Target, a DUF2937 family protein from Candidatus Pacearchaeota archaeon: MESETELIGVNEENRSKGKNLSDIIERVEWRCRLAIRGFVGTVVGTLGTFAAMTYNYDVAQPLYRELDALQQQRAVVEQDYRALQRTAEEAGLESEAVTRKRERLGEKLEAIEARASDIKRTIAEVESPPLFPTSVLGGLTALSFAVSIYSLWRIKREIESYRAQ

Starting antibody Fv, with heavy (HC) and light (LC) chains each numbered sequentially: VH: EVQLVESGGGLVQPKGSLKLSCAASGFTFSSNVMNWVRQAPGKGLEWVARISDSESKGVTYYADSVKDRFTISRDDSQSMLYLQMNNLKTEDTAMYYCVRTHDYYWGQGTSVTVSS VL: DIQMTQSPASLSASVGETVTITCRASGNILGPVAWFQQKQGKSPQLLVYNTRFLKDGVPSRFSGSGSGTQYSLKINSLQPEDFGSYYCQHHYYVRWTFGGGTKLEIK

Predicted complex (target, then binder):
Amino acid sequence: MESETELIGVNEENRSKGKNLSDIIERVEWRCRLAIRGFVGTVVGTLGTFAAMTYNYDVAQPLYRELDALQQQRAVVEQDYRALQRTAEEAGLESEAVTRKRERLGEKLEAIEARASDIKRTIAEVESPPLFPTSVLGGLTALSFAVSIYSLWRIKREIESYRAQ
Amino acid sequence: EVQLVESGGGLVQPKGSLKLSCAASGFTFSSNVMNWVRQAPGKGLEWVARISDSESKGVTYYADSVKDRFTISRDDSQSMLYLQMNNLKTEDTAMYYCVRTHDYYWGQGTSVTVSS
Amino acid sequence: DIQMTQSPASLSASVGETVTITCRASGNILGPVAWFQQKQGKSPQLLVYNTRFLKDGVPSRFSGSGSGTQYSLKINSLQPEDFGSYYCQHHYYVRWTFGGGTKLEIK
């Protein structure tokens, strides 16, 4: 009689411990999945941000190189224009040939400035991506990181609580 | 003798259109860069537009105040310079002069009045 | 962009006087300054090209000078036929810029 009652009490204690451990394992598994999702979100967000920044750089670099080349070309043509003006002033006479050359240099300078203006506008469009996609991606990345850290901290507390039993 | 004779001016209502002409003679028109310059009544001179010679393929340039509303053109076979003026405003009221770039030879002008 | 500020806007003088009209450029200037005379009811006529050179037939009492950002037209010993309006002009590449004008009137 005493032996049967003692056996029944031991079995209920073991079943209760089994239920507590199963519940803890289930919570730990769920938090591990959440931590993994947060880590994946952080990695994807970081790579997406990097890819967007690399694309803008690749598109804009040739435009900056052309702009620099145009500015160097402008400087050379402008020097020729100034030299022509100085020579014409010293000679005291403006022939039809001098006037035509001045007109052609002026037209070339105007074309260079028009092309440079087009490039500057294109650079402004490329380098001003909508702030919303970048800001949103950064925010989601930060949230994903926070979820991972919080989930790992919760797992630690669950384990510590179980061990103190 | 070099001559530049403008014509086609007149009275027009706001948002209307008008086409000015400049008949050139006494020089090789196709080898000369041409301009339009205007002068509002009692005001100073304002450059309007330029069209290059045949060597530069007749490329055109405009003052900001008339860009997209005015079109300068030339017909080298007839020695004619044109200014098509669209979407006219009261501030476009002026005497319009045809001017040869190389020696600043001015025509006599044609009067345009934009008034309701 | 470059602007030409012309002064004075109006000027009264007597026959025989000497007057000076000034144009000032607002910045980087390429090429020289031209000066035009406009008599009432007429089209402008070139007086001075390339800063200091007189067009053929212009009296020697006219003279142009200047460099950098400041340019002047001087008229010595004014004559009755010199009264009218005067404009300076500079072109920036292909674009022409005129001064505001000076009306020269008989005193």
């Amino acid at each position: 009689m005493e032996s049967e009652t003692e056996l029944i009490g031991v079995n209920e204690e073991n079943r209760s411990k089994g239920k507590n451990l199963s519940d803890i394992i289930e919570r730990v598994e769920w938090r591990c999945r959440l931590a993994i999702r947060g880590f994946v979100g952080t990695v994807v967000g970081t790579l997406g941000t990097f890819a967007a920044m690399t694309y803008n750089y690749d598109v804009a670099q040739p435009l900056y190189r052309e702009l620099d080349a145009l500015q160097q070309q402008r400087a050379v043509v402008e020097q020729d224009y100034r030299a022509l003006q100085r020579t014409a002033e010293e000679a005291g006479l403006e022939s039809e040939a001098v006037t035509r050359k001045r007109e052609r240099l002026g037209e070339k300078l105007e074309a260079i400035e028009a092309r440079a203006s087009d490039i500057k506008r294109t650079i402004a469009e490329v380098e001003s991506p909508p702030l919303f996609p970048t800001s949103v991606l950064g925010g989601l990345t930060a949230l994903s990181f926070a979820v991972s850290i919080y989930s790992l901290w919760r797992i630690k507390r669950e384990i510590e609580s179980y061990r103190a039993q | 003798e070099v001559q530049l004779v403008e014509s086609g001016g007149g009275l027009v209502q706001p948002k209307g259109s008008l086409k000015l002409s400049c008949a050139a003679s006494g020089f090789t028109f196709s080898s000369n860069v041409m301009n339009w310059v205007r002068q509002a009544p009692g005001k100073g001179l304002e450059w309007v537009a330029r069209i290059s010679d045949s060597e530069s393929k007749g490329v055109t340039y405009y003052a900001d105040s008339v860009k997209d509303r005015f079109t300068i053109s030339r017909d080298d076979s007839q020695s004619m310079l044109y200014l098509q003026m669209n979407n006219l405003k009261t501030e476009d009221t002026a005497m319009y002069y045809c001017v040869r770039t190389h020696d600043y030879y001015w025509g006599q002008g044609t009067s345009v009045t934009v008034s309701s | 962009d470059i602007q030409m500020t012309q002064s004075p806007a109006s000027l009264s003088a007597s026959v025989g006087e000497t007057v000076t009209i000034t144009c000032r450029a607002s910045g980087n200037i390429l090429g020289p300054v031209a000066w035009f005379q406009q008599k009432q009811g007429k089209s402008p006529q070139l007086l001075v090209y390339n800063t200091r050179f007189l067009k053929d037939g212009v009296p020697s009492r006219f003279s142009g000078s200047g460099s950098g950002t400041q340019y002047s037209l001087k008229i010595n010993s004014l004559q009755p036929e010199d009264f009218g309006s005067y404009y300076c002009q500079h072109h920036y590449y292909v674009r022409w810029t005129f001064g505001g004008g000076t009306k020269l009137e008989i005193k």

All structures and binding outcomes here were computed, not measured.

Giving the binder HC S31→K, LC R52→K and LC Y92→D produced no real change in predicted binding. HC K31 and LC K52 lost their predecessors' hydrogen bonds to target R100 and E89, respectively, while LC 92 had no stable contact in either form. Those bonds appeared dispensable, and the starting design remained the current lead.

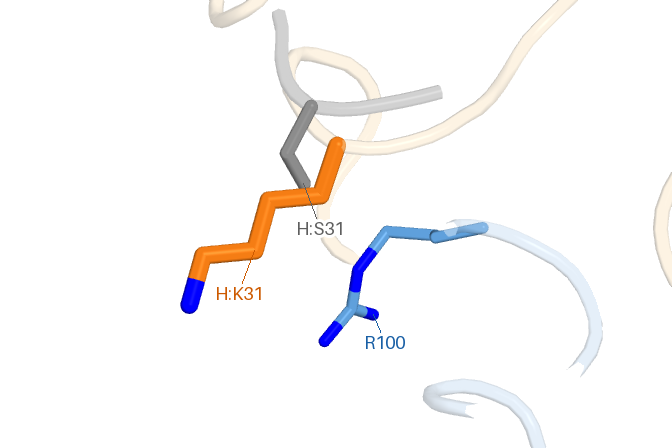
HC S31→K near target R100, with the old side chain gray, the new one orange and the target blue. Only one of the repeated predictions is pictured each time, with dashes for its possible hydrogen bonds; the discussion ignores those that don't recur across predictions.

The mutant with LC H91→I and LC R95→K was predicted to bind about as tightly as the current lead. Isoleucine replaced histidine's hydrogen bond to target Y81 with a backbone one. Lysine kept the positive charge but not the salt bridge to target E110, at no evident net cost. Neither mutation was kept.

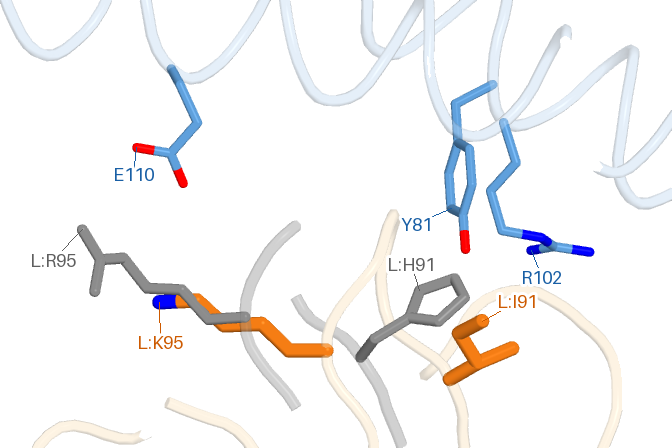
LC H91→I and LC R95→K with target Y81, R102 and E110.

In the HC S52→D, LC N50→Y mutant, the modelled hold on the target was far weaker. HC S52 had hydrogen-bonded to target E107, and LC N50 had grazed target Q85, A88, E89 and E94. The mutant could not be placed reliably and was dropped. Repulsion between the aspartate and E107, or crowding by the tyrosine, remained conjecture.

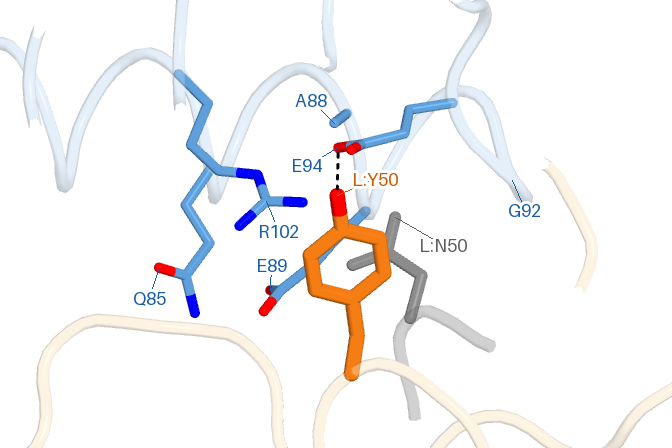
LC N50→Y among target Q85, A88, E89 and E94.

Two CDR2 mutations, HC S56→G and LC F53→L, strengthened predicted binding. Glycine gave up a hydrogen bond to target E107. Where phenylalanine had lain against target E89 and G92, leucine met A88, G92 and L93, a nonpolar patch at a helix end that suits an aliphatic side chain. Nearby, LC R52 traded its bond to the target E89 backbone for a salt bridge. Neither mutation could be credited alone, and both entered the current lead.

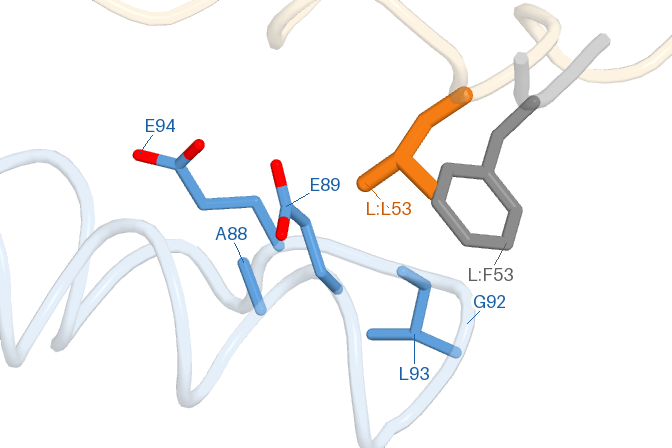
LC F53→L beside target A88, E89, G92 and L93.

Adding HC S31→D, LC L30→I and LC H91→E brought an improvement in computed binding. LC H91 had only brushed target Y81, whereas glutamate hydrogen-bonded to it and formed a salt bridge with target R102. LC I30 exchanged contact with target R82 for a backbone hydrogen bond to Q85, and HC D31 kept the backbone bond to target R100. The new charge pair was a plausible contributor. All three mutations were carried forward.

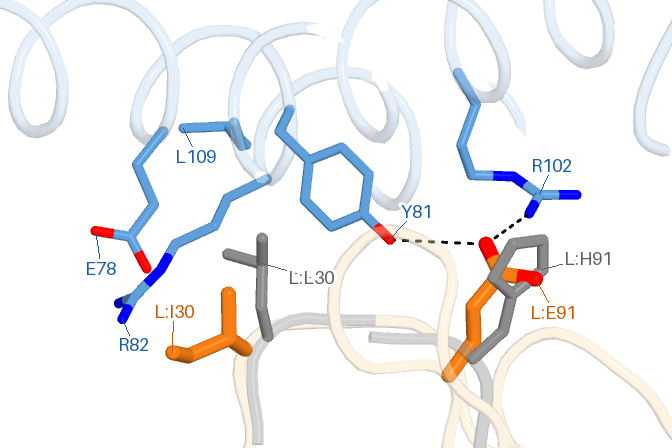
LC L30→I and LC H91→E with target E78, Y81, R82 and R102.

With LC L53→Y and LC R95→H, the binder was expected to hold about as tightly as the current lead. Tyrosine left target A88 and L93 and hydrogen-bonded to the backbone of E89, E90 and G92. Histidine turned the target E110 salt bridge into a hydrogen bond. Salt bridges from HC R50 and LC R52 also disappeared, perhaps offsetting the new bonds, and the lead stood.

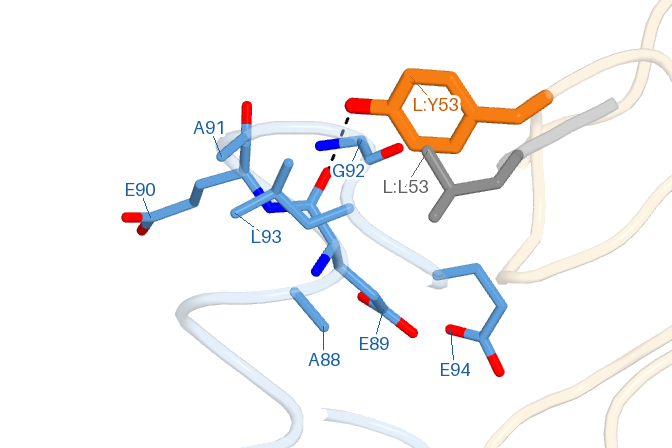
LC L53→Y along target A88 through E94.

In the LC R52→K, LC L53→F mutant, predicted binding was essentially unchanged. Lysine lost the salt bridge to target E89, and phenylalanine returned to E89 and G92. This suggested that leucine alone did not explain the earlier gain with HC G56. The mutant was set aside.

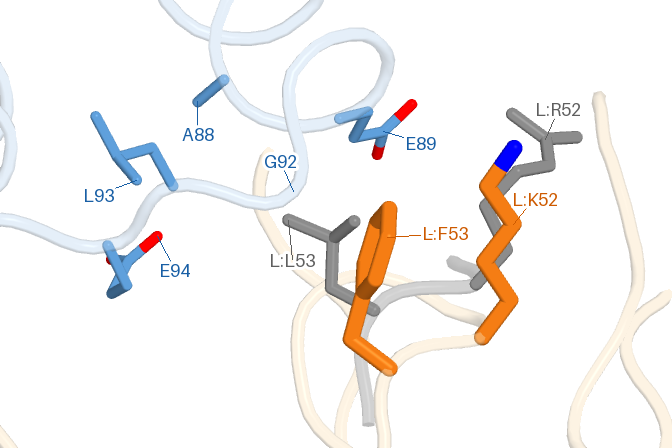
LC L53→F and LC R52→K near target A88, E89, G92 and L93.

Mutations in three loops, HC V33→Y, LC I30→V and LC V94→H, greatly weakened predicted binding and were discarded. HC V33 had rested on target E103, LC I30 on target E78 and Y81, and LC V94 on target E107 and E110. Rings may have been too bulky for the two valine sites, but no trustworthy complex emerged to show it.

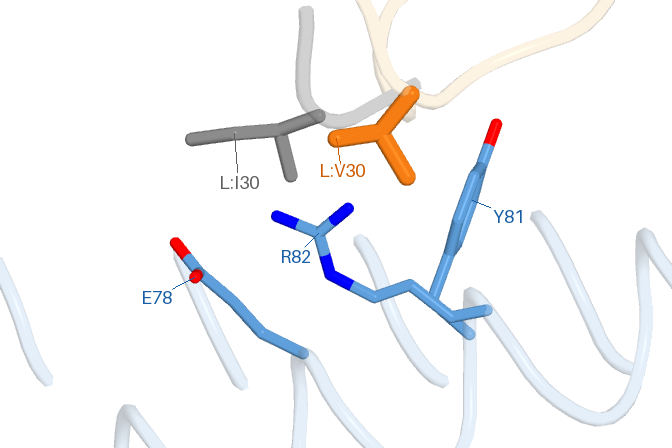
LC I30→V beside target E78, Y81 and R82.

Introducing LC N50→A and LC V94→N resulted in a loss of modelled affinity. Alanine could not keep asparagine's hydrogen bond to the target Q85 backbone. LC N94 met target E103 and G106 instead of E107 and E110, while HC R50 and HC S52 both lost their bonds to E107. The cost may have come from either site, and neither mutation was retained.

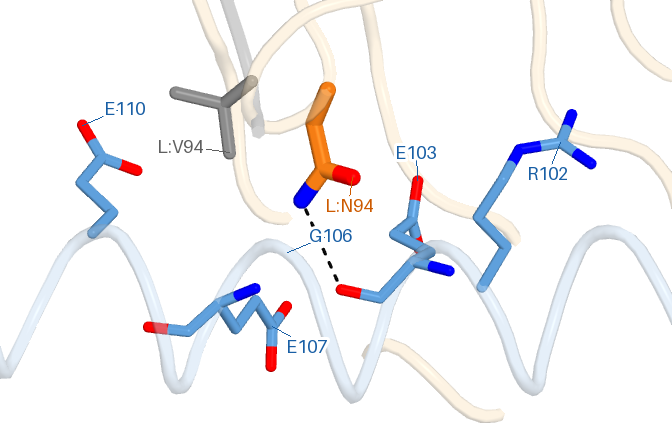
LC V94→N with target E103, G106, E107 and E110.

The mutant carrying HC V33→S and LC P32→G roughly matched the current lead in predicted affinity. Serine replaced packing against target E103 with a hydrogen bond, and glycine lost proline's contact with target R102. Smaller residues seemed tolerated here, but were not adopted.

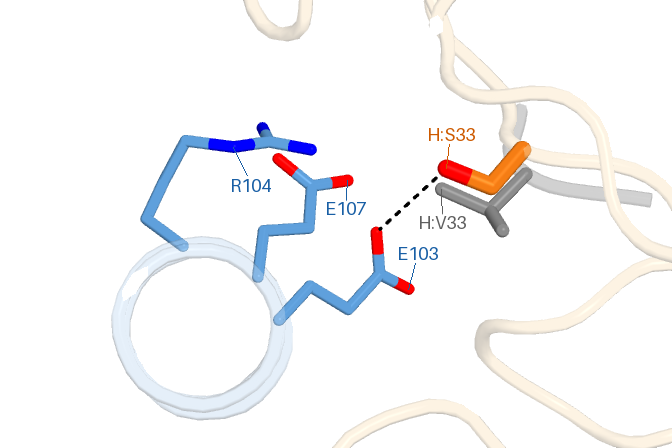
HC V33→S near target E103, R104 and E107.

In the HC K57→G, LC E91→H mutant, the computed grip on the target was weaker. HC 57 made no lasting contact before or after, whereas histidine at LC 91 lost the hydrogen bond to target Y81 and the salt bridge to R102. This again pointed to the glutamate, although glycine might also have loosened its own loop. The lead was unchanged.

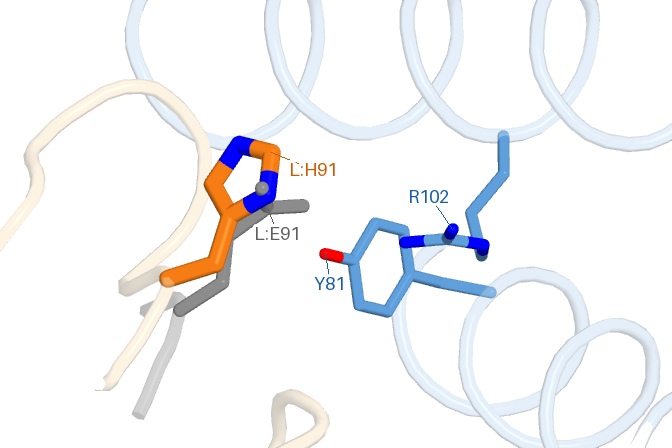
LC E91→H with target Y81 and R102.

Three CDR2 mutations, HC R50→H, LC N50→Y and LC L53→M, sharply weakened predicted binding and were rejected. Histidine lost the salt bridge to target E107. Tyrosine gave up the target Q85 backbone bond to lie against A88, E89 and E94, and methionine only skimmed target G92. Both mutants containing LC Y50 had now fared very badly, which cast suspicion on it without isolating it.

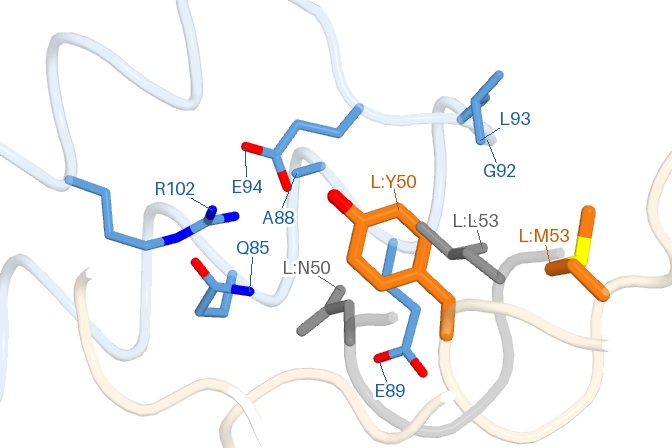
LC N50→Y and LC L53→M among target Q85, A88, E89, G92 and E94.

When the binder took on HC T101→I and HC D103→N, predicted binding improved. In CDR-H3, isoleucine packed against target E103, which threonine had scarcely reached. Asparagine made only glancing contact with target E94, but removing a negative charge near this acidic surface may have helped. HC R50 gained a salt bridge to target E103, and HC N32 a hydrogen bond to target E96. Both mutations joined the current lead.

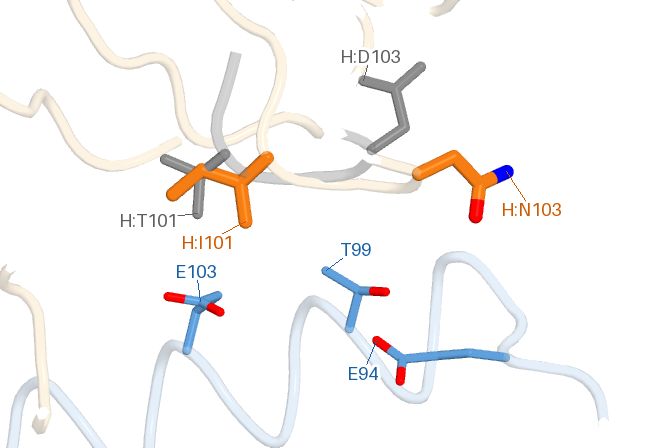
HC T101→I and HC D103→N with target E94, T99 and E103.

The mutant combining HC H102→Y, LC I30→L and LC G31→T was modelled as binding about as tightly as the current lead. Tyrosine preserved the packing against target S95, E96 and T99 but lost the hydrogen bond to T99. Leucine added a backbone bond to target Q85, and threonine settled against target Y81. Gains and losses seemed to balance, and none of the three was kept.

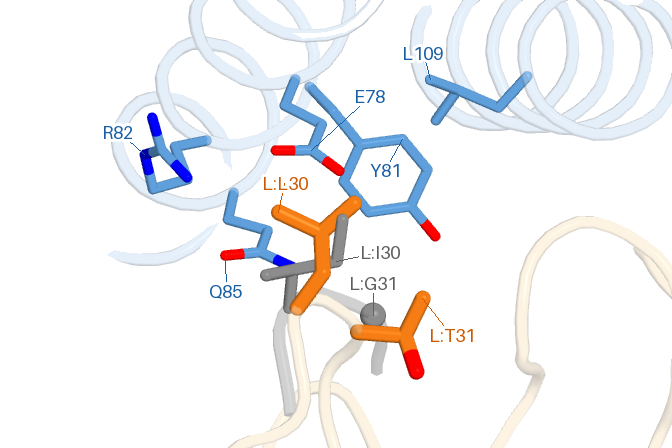
LC I30→L and LC G31→T beside target E78, Y81, R82 and Q85.

In the HC E55→Y, LC R52→N mutant, the predicted hold was weaker. Tyrosine lay against target R100 but could not replace glutamate's salt bridges to R100 and R104, and asparagine lost the bridge to target E89. Mutants with LC K52 had tolerated losing E89, so HC 55 seemed the likelier cause, although lysine, unlike asparagine, had preserved the charge. The lead stood.

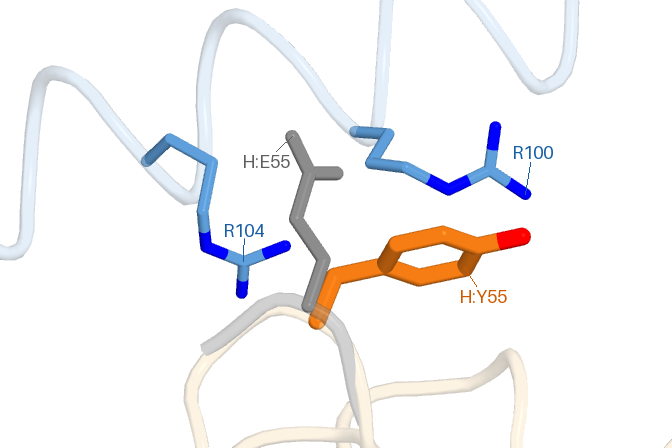
HC E55→Y with target R100 and R104.

Two conservative mutations, LC I30→L and LC Y93→F, left computed binding much as it was and were not adopted. Phenylalanine lost the hydrogen bond to target E78 but still covered L109, E110 and E113, while leucine again added a backbone bond to target Q85. The ring at LC 93 appeared to matter more than its hydroxyl.

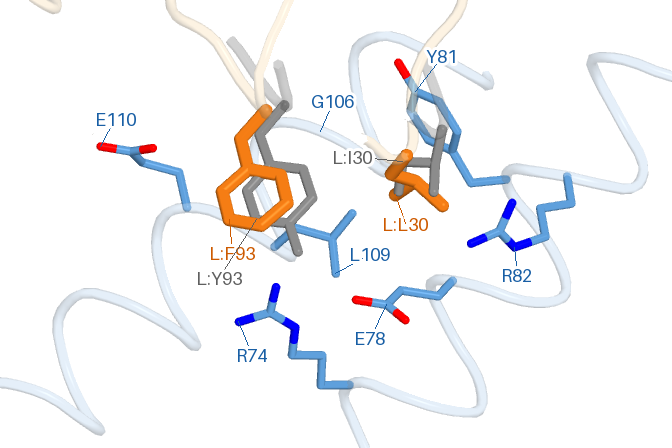
LC Y93→F and LC I30→L among target R74, E78, Y81, L109 and E110.

The best design carried HC S31→D, S56→G, T101→I and D103→N, with LC L30→I, F53→L and H91→E. It was predicted to bind far better than the start, with moderate confidence in its interface.

Final sequence: VH: EVQLVESGGGLVQPKGSLKLSCAASGFTFSDNVMNWVRQAPGKGLEWVARISDSEGKGVTYYADSVKDRFTISRDDSQSMLYLQMNNLKTEDTAMYYCVRIHNYYWGQGTSVTVSS VL: DIQMTQSPASLSASVGETVTITCRASGNIIGPVAWFQQKQGKSPQLLVYNTRLLKDGVPSRFSGSGSGTQYSLKINSLQPEDFGSYYCQHEYYVRWTFGGGTKLEIK

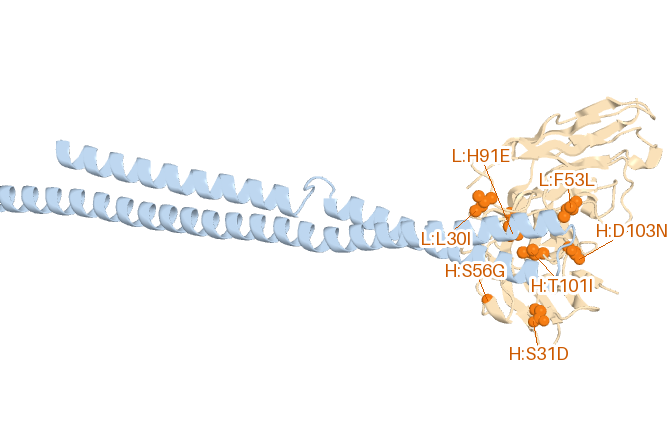
The final complex, with the target pale blue, the binder pale orange and side chains that differ from the start as orange spheres.

Overall, the predictions favored matching the charges on this target's helices. Acidic HC D53 and HC E55 faced the target's R100/R104 patch. Arginines at HC 50, LC 52 and LC 95 met target E103/E107, E89 and E110, respectively, though the two LC salt bridges seemed expendable. Glutamate was favored over histidine at LC 91, but its bonds to target Y81 and R102 were not evident in the final model, leaving the reason uncertain.

For packing, the models favored isoleucine at HC 101 against target E103, introduced together with neutral HC N103. Rings at HC 102 and LC 93 and an aliphatic residue at LC 30 supplied further contact, while LC 53 accepted leucine or an aromatic. The predictions argued against tyrosine or alanine in place of the small, hydrogen-bonding LC N50, bulk at HC 33, polar replacements for LC V94, and removing the charge at HC 50 or HC 55. Each of those cautions rested on mutations tested in combination.